# Substitutions in a Minibinder against a DsbE Family Thiol:disulfide Interchange Protein

## The chemical problem

The target is a DsbE family thiol:disulfide interchange protein from Aeromonas. The chosen site mixes three kinds of surface: greasy patches of aliphatic and aromatic side chains, an exposed strand whose backbone can pair with a partner, and a scatter of arginines and acids around them. A binder has to bury the first, pair with the second and balance the charges of the third, all with one small helical scaffold. All structures and binding effects described here are computed by a structure prediction model; none is measured in a laboratory.

Target sequence: LKGVPFVLNVWASWCPNCRAEHPLLAELAGTVPLYGLNYRDKGEAARAWLELAGNPYRAVLADPDGRLALELGVYGTPETYLFDADGTLLTRHTGELTKEVWQRQFAPLLA

Starting binder sequence: SEAEEEEALIELAEVLIKIFANGSKEDRARFREALKKSPVEVFVADPGEDEESAKKLNEKFQKIVEKLLNQ

This is the structural model for those sequences.
Amino acid sequence: LKGVPFVLNVWASWCPNCRAEHPLLAELAGTVPLYGLNYRDKGEAARAWLELAGNPYRAVLADPDGRLALELGVYGTPETYLFDADGTLLTRHTGELTKEVWQRQFAPLLA
Amino acid sequence: SEAEEEEALIELAEVLIKIFANGSKEDRARFREALKKSPVEVFVADPGEDEESAKKLNEKFQKIVEKLLNQ
Repeated sequence: LKGVPFVLNVWASWCPNCRAEHPLLAELAGTVPLYGLNYRDKGEAARAWLELAGNPYRAVLADPDGRLALELGVYGTPETYLFDADGTLLTRHTGELTKEVWQRQFAPLLA
Repeated sequence: SEAEEEEALIELAEVLIKIFANGSKEDRARFREALKKSPVEVFVADPGEDEESAKKLNEKFQKIVEKLLNQ
């Protein structure tokens, strides 16, 4: 990494709120490094969704049993995490990410 | 392209290590165990690839992670 903050988005293809936030994620991918943790999903379904809707993530890690999500304390999808360049958690949001939430809670930390 | 794929795998590995394996020997061991049971899929170049391609991608990713953890 180039020593910049980055975003981890916990998502699943079966998750309606994840699908609802997808257009915003596509917009954000141009402004901040965005990575995906594909939560308790099937790889084929996850790939099909991204093919249909576009892939905003630089990379995605499958977590079919939710084991890595457990380490983060994930309760469901979607969840969005902002880390500084060293991997220190700066903020998180549980639920659908919206432009209002991003501008209020995330964007100020990227200035 | 293969160069873009490898770069994405390295970035993903670095991100995960920063989040999950930053610190103790115990954190690194726990991370290694979790990855054995969480297959890696990197969708940067071609999200429509089949299972055989996903398996090869995961093997490459695991090698990258081990290399970085042993530095």

The starting binder, 71 residues long, lays its first helix across the target's Phe6, Tyr35 and Leu68, while its strand runs beside Val60. It is the first template; each trial modifies the best design so far.

## Trial 1: P39A/V44L/E49L

The P39A/V44L/E49L variant probably binds more strongly than the template, according to the prediction, and becomes the new template. Binder Pro39 rests against target Pro64; Ala39 instead pairs backbone to backbone with Ala62. Val44 has only marginal contact near Arg58, whereas Leu44 forms a backbone pair with it. Glu49 grazes Arg47, and Leu49 settles on nothing. The extra strand pairing may explain the gain, but the three substitutions cannot be separated.

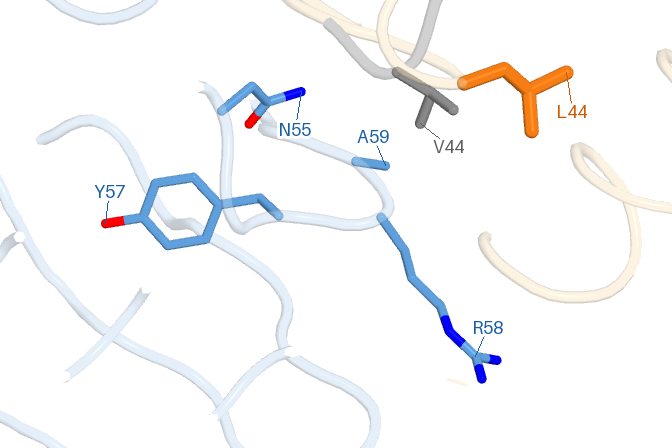
Close-up of V44L, with the old side chain gray, the new one orange and target residues Asn55, Tyr57, Arg58 and Ala59 blue. In every panel, a dashed line is a polar contact in that particular model; the text counts only contacts that most of the models share.

## Trial 2: F31L/E41K/V42I

The predicted effect of F31L/E41K/V42I on binding is detrimental, so the template stands. On the second helix, Phe31 covers target Leu68, which Leu31 hardly reaches. On the strand, Lys41 keeps a backbone pair, now with Ala62, but gives up side-chain contact with Asn38 and Ala62. Ile42 loses the firm contacts that Val42 makes with Leu50 and Val60. Lysine also puts positive charge in a region containing Arg47, a plausible penalty, though any of the three could be responsible.

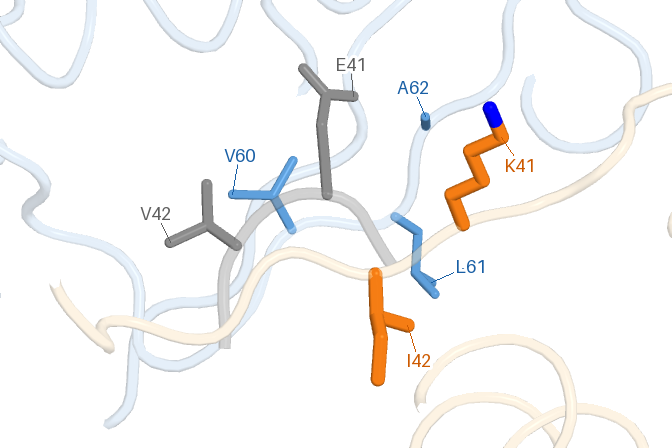
Close-up of E41K and V42I, the old binder laid onto the new pose, with target residues Val60, Leu61 and Ala62.

## Trial 3: K37I

In the K37I variant, the predicted bond with the target is about as strong as in the template, which is retained. Lys37, near the end of the second helix, forms a salt bridge with target Asp65. Ile37 cannot, but it lies against Arg67 instead. The new nonpolar contact may offset the lost charge pair.

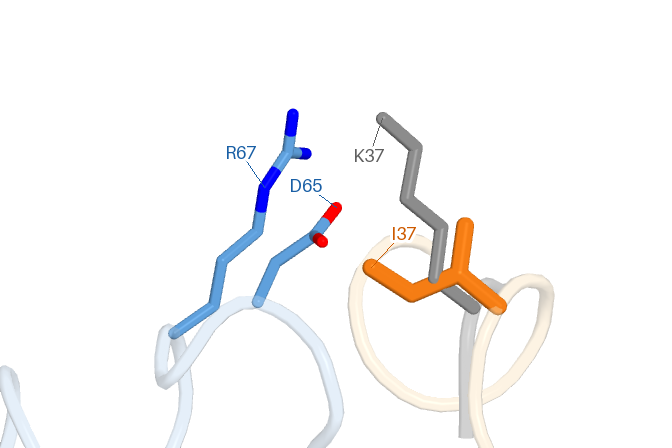
Close-up of K37I, with target residues Asp65 and Arg67.

## Trial 4: E11F/V15A

The E11F/V15A variant is predicted to be a weaker binder than the template, which is kept. Glu11, on the first helix, hydrogen-bonds to target Tyr35 and forms a salt bridge with Arg58. Phe11 trades both for contacts with Lys2, Val4, Phe6 and Tyr35. One turn along, Ala15 still touches Phe6 but no longer reaches Tyr35. The lost charge pair and the smaller side chain may both cost binding; the trial does not divide the blame.

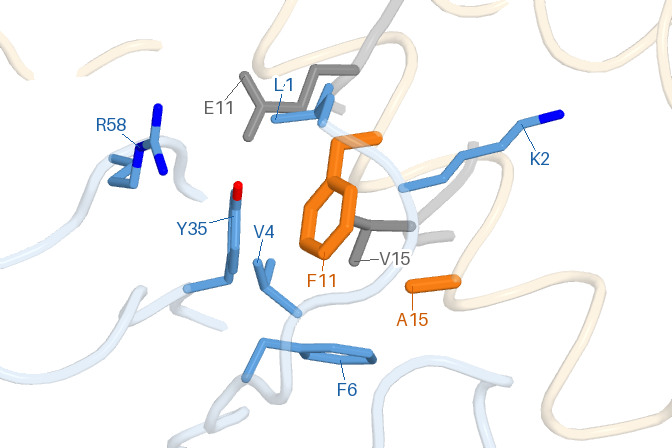
Close-up of E11F and V15A, with target residues Leu1, Lys2, Val4, Phe6, Tyr35 and Arg58.

## Trial 5: A34L

The A34L variant probably binds more strongly than the template, the model suggests, and replaces it. Ala34 faces the target from the second helix and touches only Leu68. Leu34 keeps that contact and extends to Arg67 and Glu71. Its larger nonpolar surface is the likely benefit, and it appears to outweigh the loss of neighboring contacts from Phe31 and Leu35.

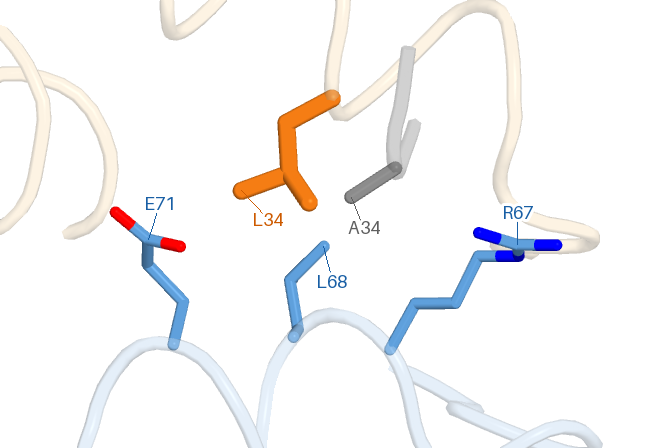
Close-up of A34L, with target residues Arg67, Leu68 and Glu71.

## Trial 6: V15T

The predicted effect of V15T on binding is detrimental, and the template is unchanged. Val15 sits on the first helix among target Leu1, Phe6 and Tyr35; Thr15 holds on to Phe6 alone. Nearby, Ile19 also loses Phe6. Threonine is similar in size to valine but more polar, which probably suits this greasy pocket less well.

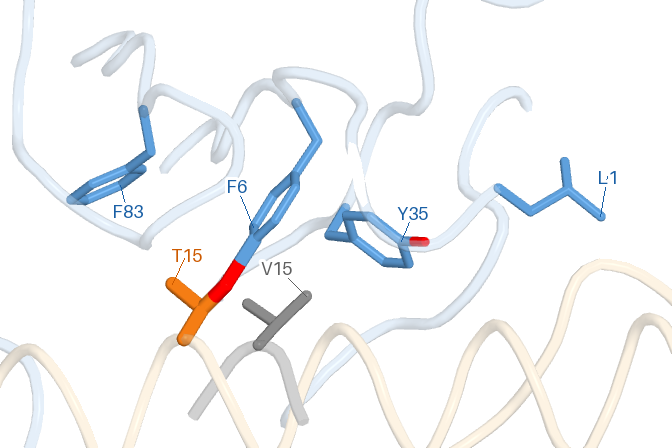
Close-up of V15T, with target residues Leu1, Phe6, Tyr35 and Phe83.

## Trial 7: F20R/K37L/A39V

In the F20R/K37L/A39V variant, the predicted bond with the target is far weaker than in the template, which stays. Phe20, toward the end of the first helix, covers target Leu68, Glu71 and Leu72. Arg20 hydrogen-bonds to the backbone of Glu71 and still touches Leu72, but abandons Leu68. Leu37 loses its hold on Arg67, and Val39 has only slight contact with Ala62. Swapping an aromatic ring for a charged chain over Leu68 is a plausible cause, though not an isolated one.

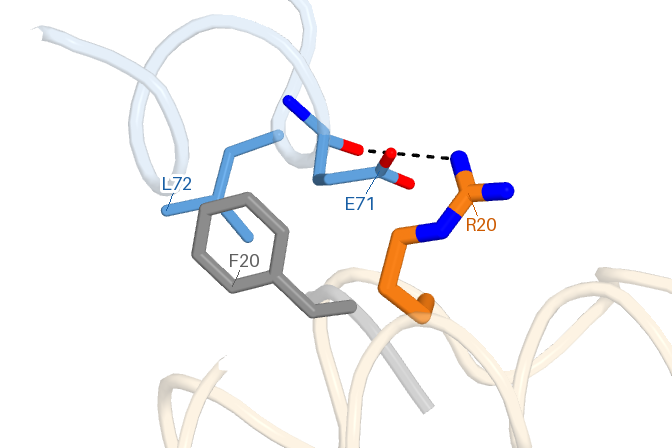
Close-up of F20R, the old binder laid onto the new pose, with target residues Glu71 and Leu72.

## Trial 8: E41V

The E41V variant is predicted to be a weaker binder than the template, which carries on. Residue 41 lies on the binder's strand, and its backbone pair with target Ala62 is present both before and after. The listed contacts therefore do not explain the drop. Losing a negative charge in the neighborhood of Arg47 may contribute.

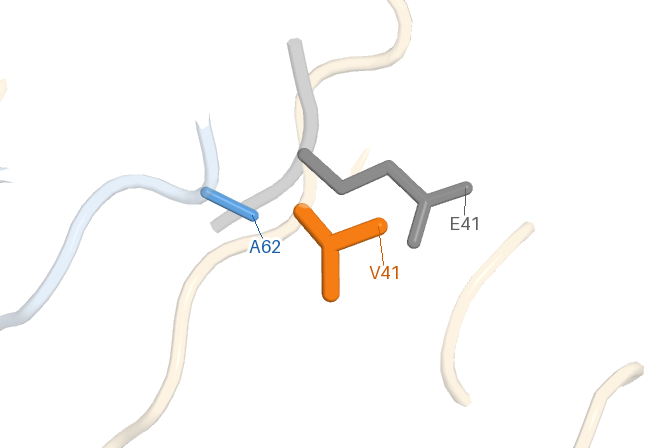
Close-up of E41V, with target residue Ala62.

## Trial 9: K37E

The K37E variant probably binds about as strongly as the template, by the model's estimate, and the template remains. Lys37 contacts target Arg67 through its side chain and a backbone hydrogen bond. Glu37 replaces these with a salt bridge to the same arginine. The opposite charges suit each other, and this may simply compensate for what is lost.

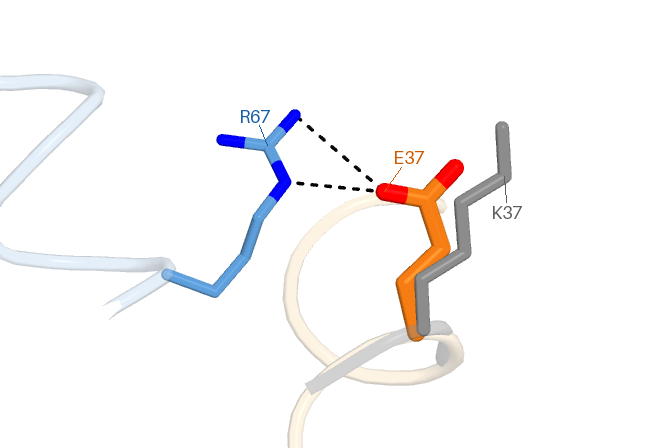
Close-up of K37E, with target residue Arg67.

## Trial 10: I19T/L35E/F61N

The predicted effect of I19T/L35E/F61N on binding is strongly detrimental, so the template persists. Ile19, on the first helix, fills a space between target Phe6 and Phe83, and Phe61, on the third helix, covers Leu61. Thr19 and Asn61 keep neither contact, while residue 35 has no steady contact before or after. The binder also adopts a different pose. Loss of nonpolar surface probably matters, but the combination hides which substitution is decisive.

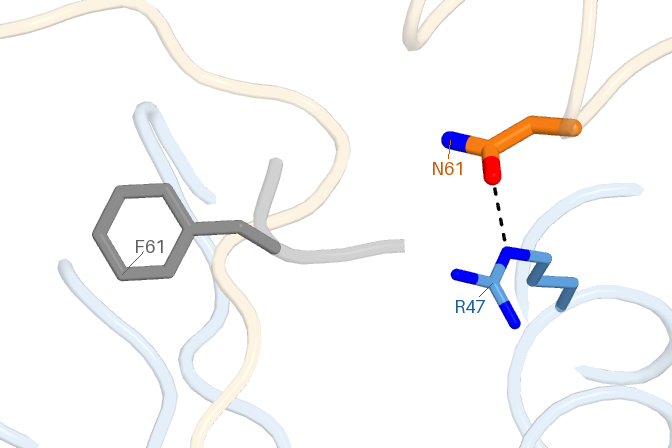
Close-up of F61N, the old binder laid onto the new pose, with target residue Arg47.

## Trial 11: E11D/N22Y/E41R

In the E11D/N22Y/E41R variant, the predicted bond with the target is weaker than in the template, which is not replaced. Asp11 retains the salt bridge with target Arg58 and contact with Tyr35, but its hydrogen bond moves from Tyr35 to the backbone of Leu1. Tyr22 loses Asn22's hydrogen bond to the backbone of Asp86. Arg41 keeps the backbone pair with Ala62 but brings positive charge toward a region containing Arg47, one possible cause among three.

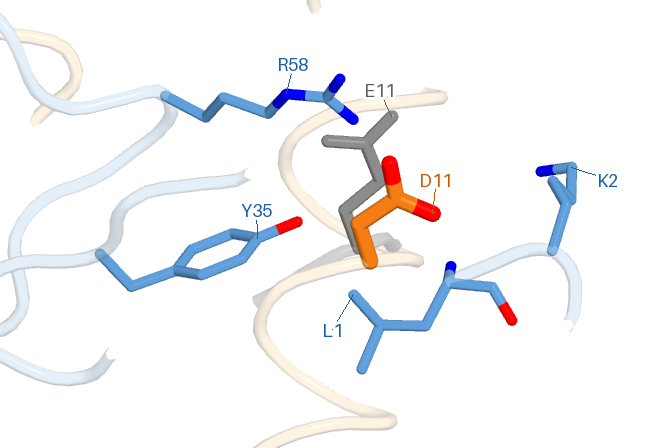
Close-up of E11D, with target residues Leu1, Lys2, Tyr35 and Arg58.

## Trial 12: A39V

The A39V variant is predicted to be little different from the template in binding, and the template holds. Both Ala39 and Val39, in the loop before the strand, rest against target Pro64. The slightly larger side chain adds no new partner, while neighboring Ser38 and Val40 lose contacts with Arg67 and Leu68. These shifts apparently have little net effect.

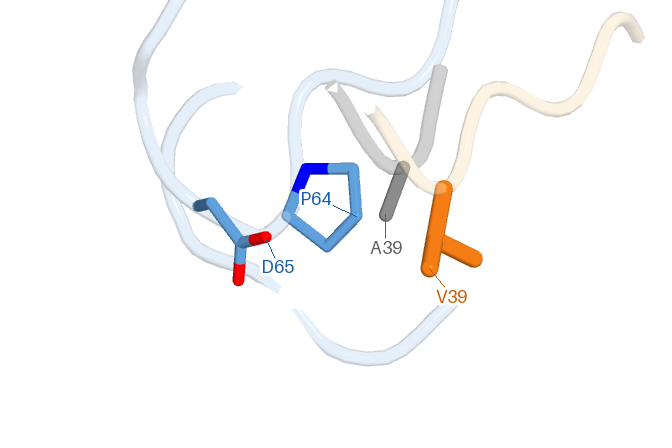
Close-up of A39V, with target residues Pro64 and Asp65.

## Trial 13: F20V/K37M/S38T

The F20V/K37M/S38T variant probably binds far less strongly than the template, the prediction indicates, and the template is kept. Val20 loses all of Phe20's steady contacts with target Leu68, Glu71 and Leu72. Met37 and Thr38 are left with only weak contact at Arg67. Valine is nonpolar but much smaller than phenylalanine, so lost reach is a likely factor, though the other two changes may add to it.

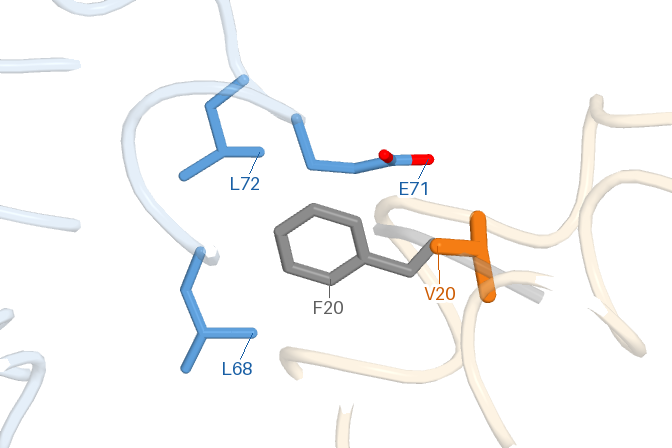
Close-up of F20V, with target residues Leu68, Glu71 and Leu72.

## Trial 14: L16W

The predicted effect of L16W on binding is detrimental, leaving the template in place. Leu16, on the first helix, touches target Leu61. Trp16 keeps this contact and adds Leu8, Gly36 and Leu37. Yet Glu11, Glu14 and Lys18 each lose a contact with the target. The bulk of tryptophan may disturb the rest of the helix more than its own contacts repay.

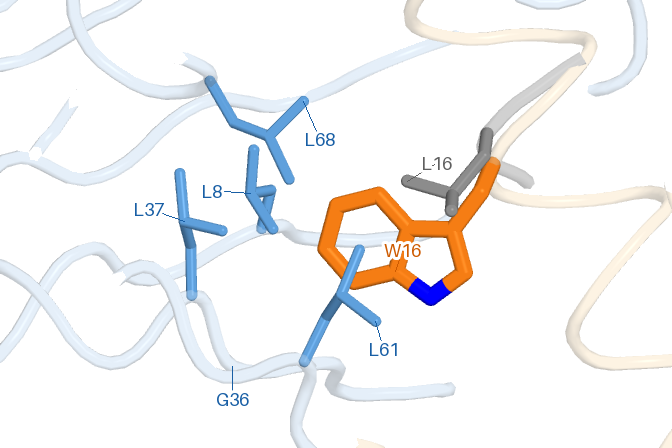
Close-up of L16W, with target residues Leu8, Gly36, Leu37, Leu61 and Leu68.

## Trial 15: V15T/I19K/A45F

In the V15T/I19K/A45F variant, the predicted bond with the target is far weaker than in the template, which endures. The model settles on no reliable placement for this binder, so its new contacts cannot be interpreted. In the template, Val15 and Ile19 line the greasy surface around target Phe6, and Ala45 only brushes Asn55. Placing lysine's charge beside Phe6 and Phe83 is a plausible problem, but not one this trial isolates.

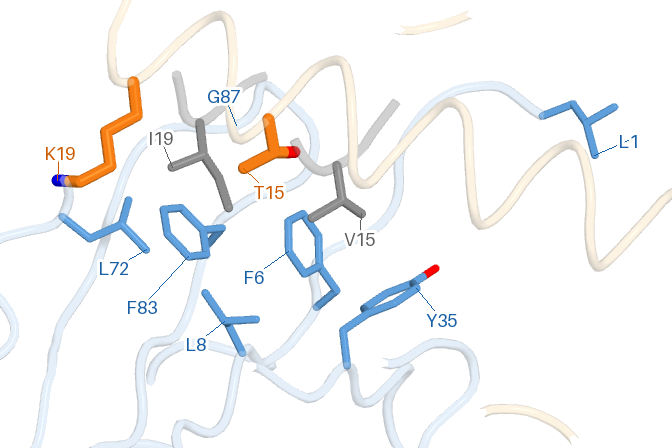
Close-up of V15T and I19K, with target residues including Leu1, Phe6, Tyr35 and Phe83.

## Trial 16: F20Y

The F20Y variant is predicted to be a stronger binder than the template and takes its place. Tyr20 keeps all of Phe20's contacts with target Leu68, Glu71 and Leu72, and its side chain adds a hydrogen bond to the backbone of Leu68. Retaining the aromatic ring while gaining a polar group probably accounts for the improvement, despite contacts lost at Glu14, Ser38 and Ala39.

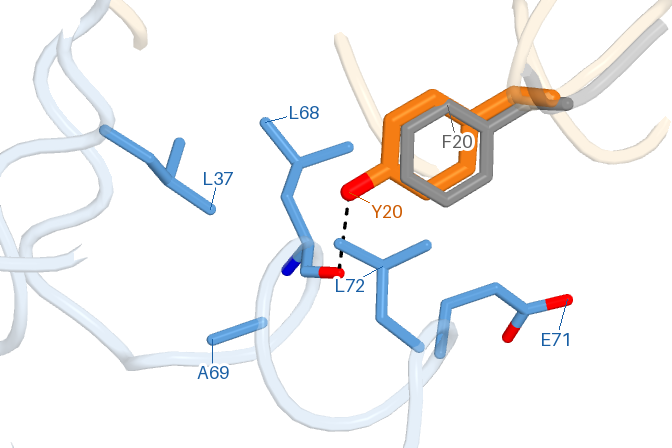
Close-up of F20Y, with target residues Leu37, Leu68, Ala69, Glu71 and Leu72.

## Trial 17: F43Y/D50T

The F43Y/D50T variant probably binds far more strongly than the template, in the model's view, and becomes the template. On the strand, Tyr43 preserves the backbone pair with target Val60 and the contacts with Arg47, Leu50 and Val60, then adds Ala46 and Ala62. In the following loop, Asp50 has no steady partner and Thr50 only skims Arg47. The broader contact of Tyr43 may drive the gain, but D50T is not tested apart from it.

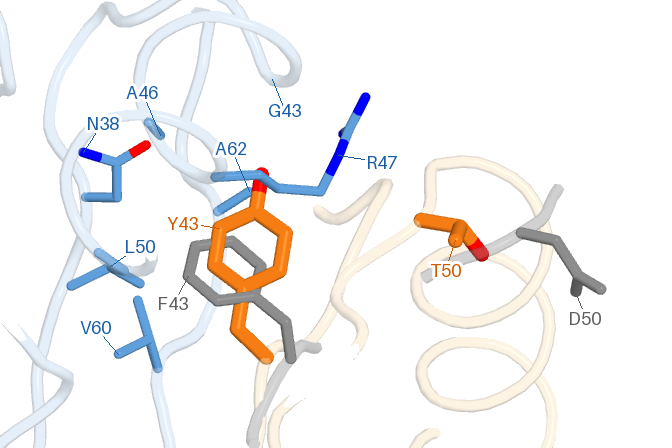
Close-up of F43Y and D50T, with target residues including Ala46, Arg47, Leu50, Val60 and Ala62.

## Trial 18: K18L/R30N/E41N

The predicted effect of K18L/R30N/E41N on binding is severely detrimental, and the template is not displaced. Lys18 contacts target Phe6, Ala85 and Asp86 and hydrogen-bonds to the backbone of Ala85; Leu18 touches only Leu1. Asn30 loses Arg30's salt bridge with Glu71, and Asn41 loses Glu41's with Arg47, though its backbone pair with Ala62 survives. Removing three charged side chains at once probably weakens the match to the target, without showing which matters most.

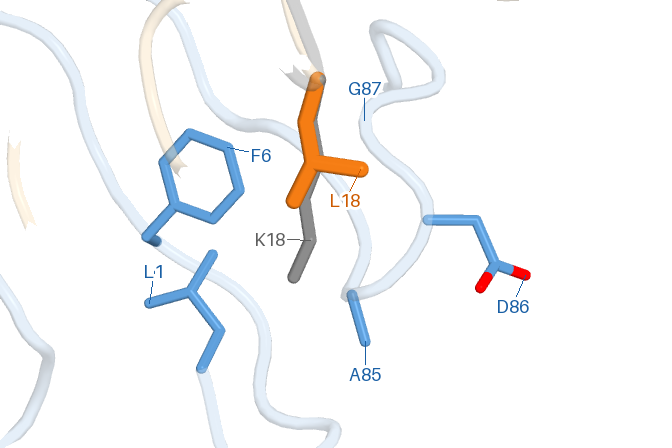
Close-up of K18L, with target residues Leu1, Phe6, Ala85, Asp86 and Gly87.

## The final design

The best design overall is the one from Trial 17, predicted to bind far more strongly than the starting binder. It carries P39A, V44L, E49L, A34L, F20Y, F43Y and D50T.

Final binder sequence: SEAEEEEALIELAEVLIKIYANGSKEDRARFRELLKKSAVEVYLADPGLTEESAKKLNEKFQKIVEKLLNQ

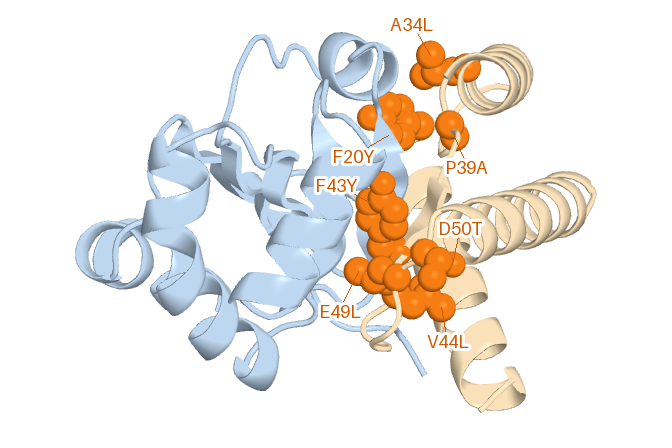
The whole final complex, with the target pale blue, the binder pale orange and the side chains that differ from the start shown as orange spheres.

## What this target wants from a binder

The predictions favor a first helix with a nonpolar face against target Phe6, Tyr35, Leu61 and Phe83. Valine at 15 is preferred to threonine, and leucine at 16 to tryptophan; isoleucine at 19 looks valuable, though its replacements are tried only in combinations. Position 20 favors an aromatic side chain, with tyrosine better than phenylalanine. On the second helix, leucine at 34 is favored for its reach over Leu68.

On the strand, the predictions favor glutamate at 41, near Arg47: valine alone is worse, and lysine, arginine and asparagine appear only in weaker combinations. Tyrosine at 43 is promising, but its benefit is not separated from that of D50T. Charged partners at 11, 18 and 30 seem worth keeping, again on combined evidence. Position 37 tolerates isoleucine or glutamate, and position 39 accepts alanine or valine.

What to avoid, on this evidence, is polarity in the Phe6 pocket, loss of the aromatic ring over Leu68, and excess bulk at 16. Added contacts alone do not guarantee a better predicted binder.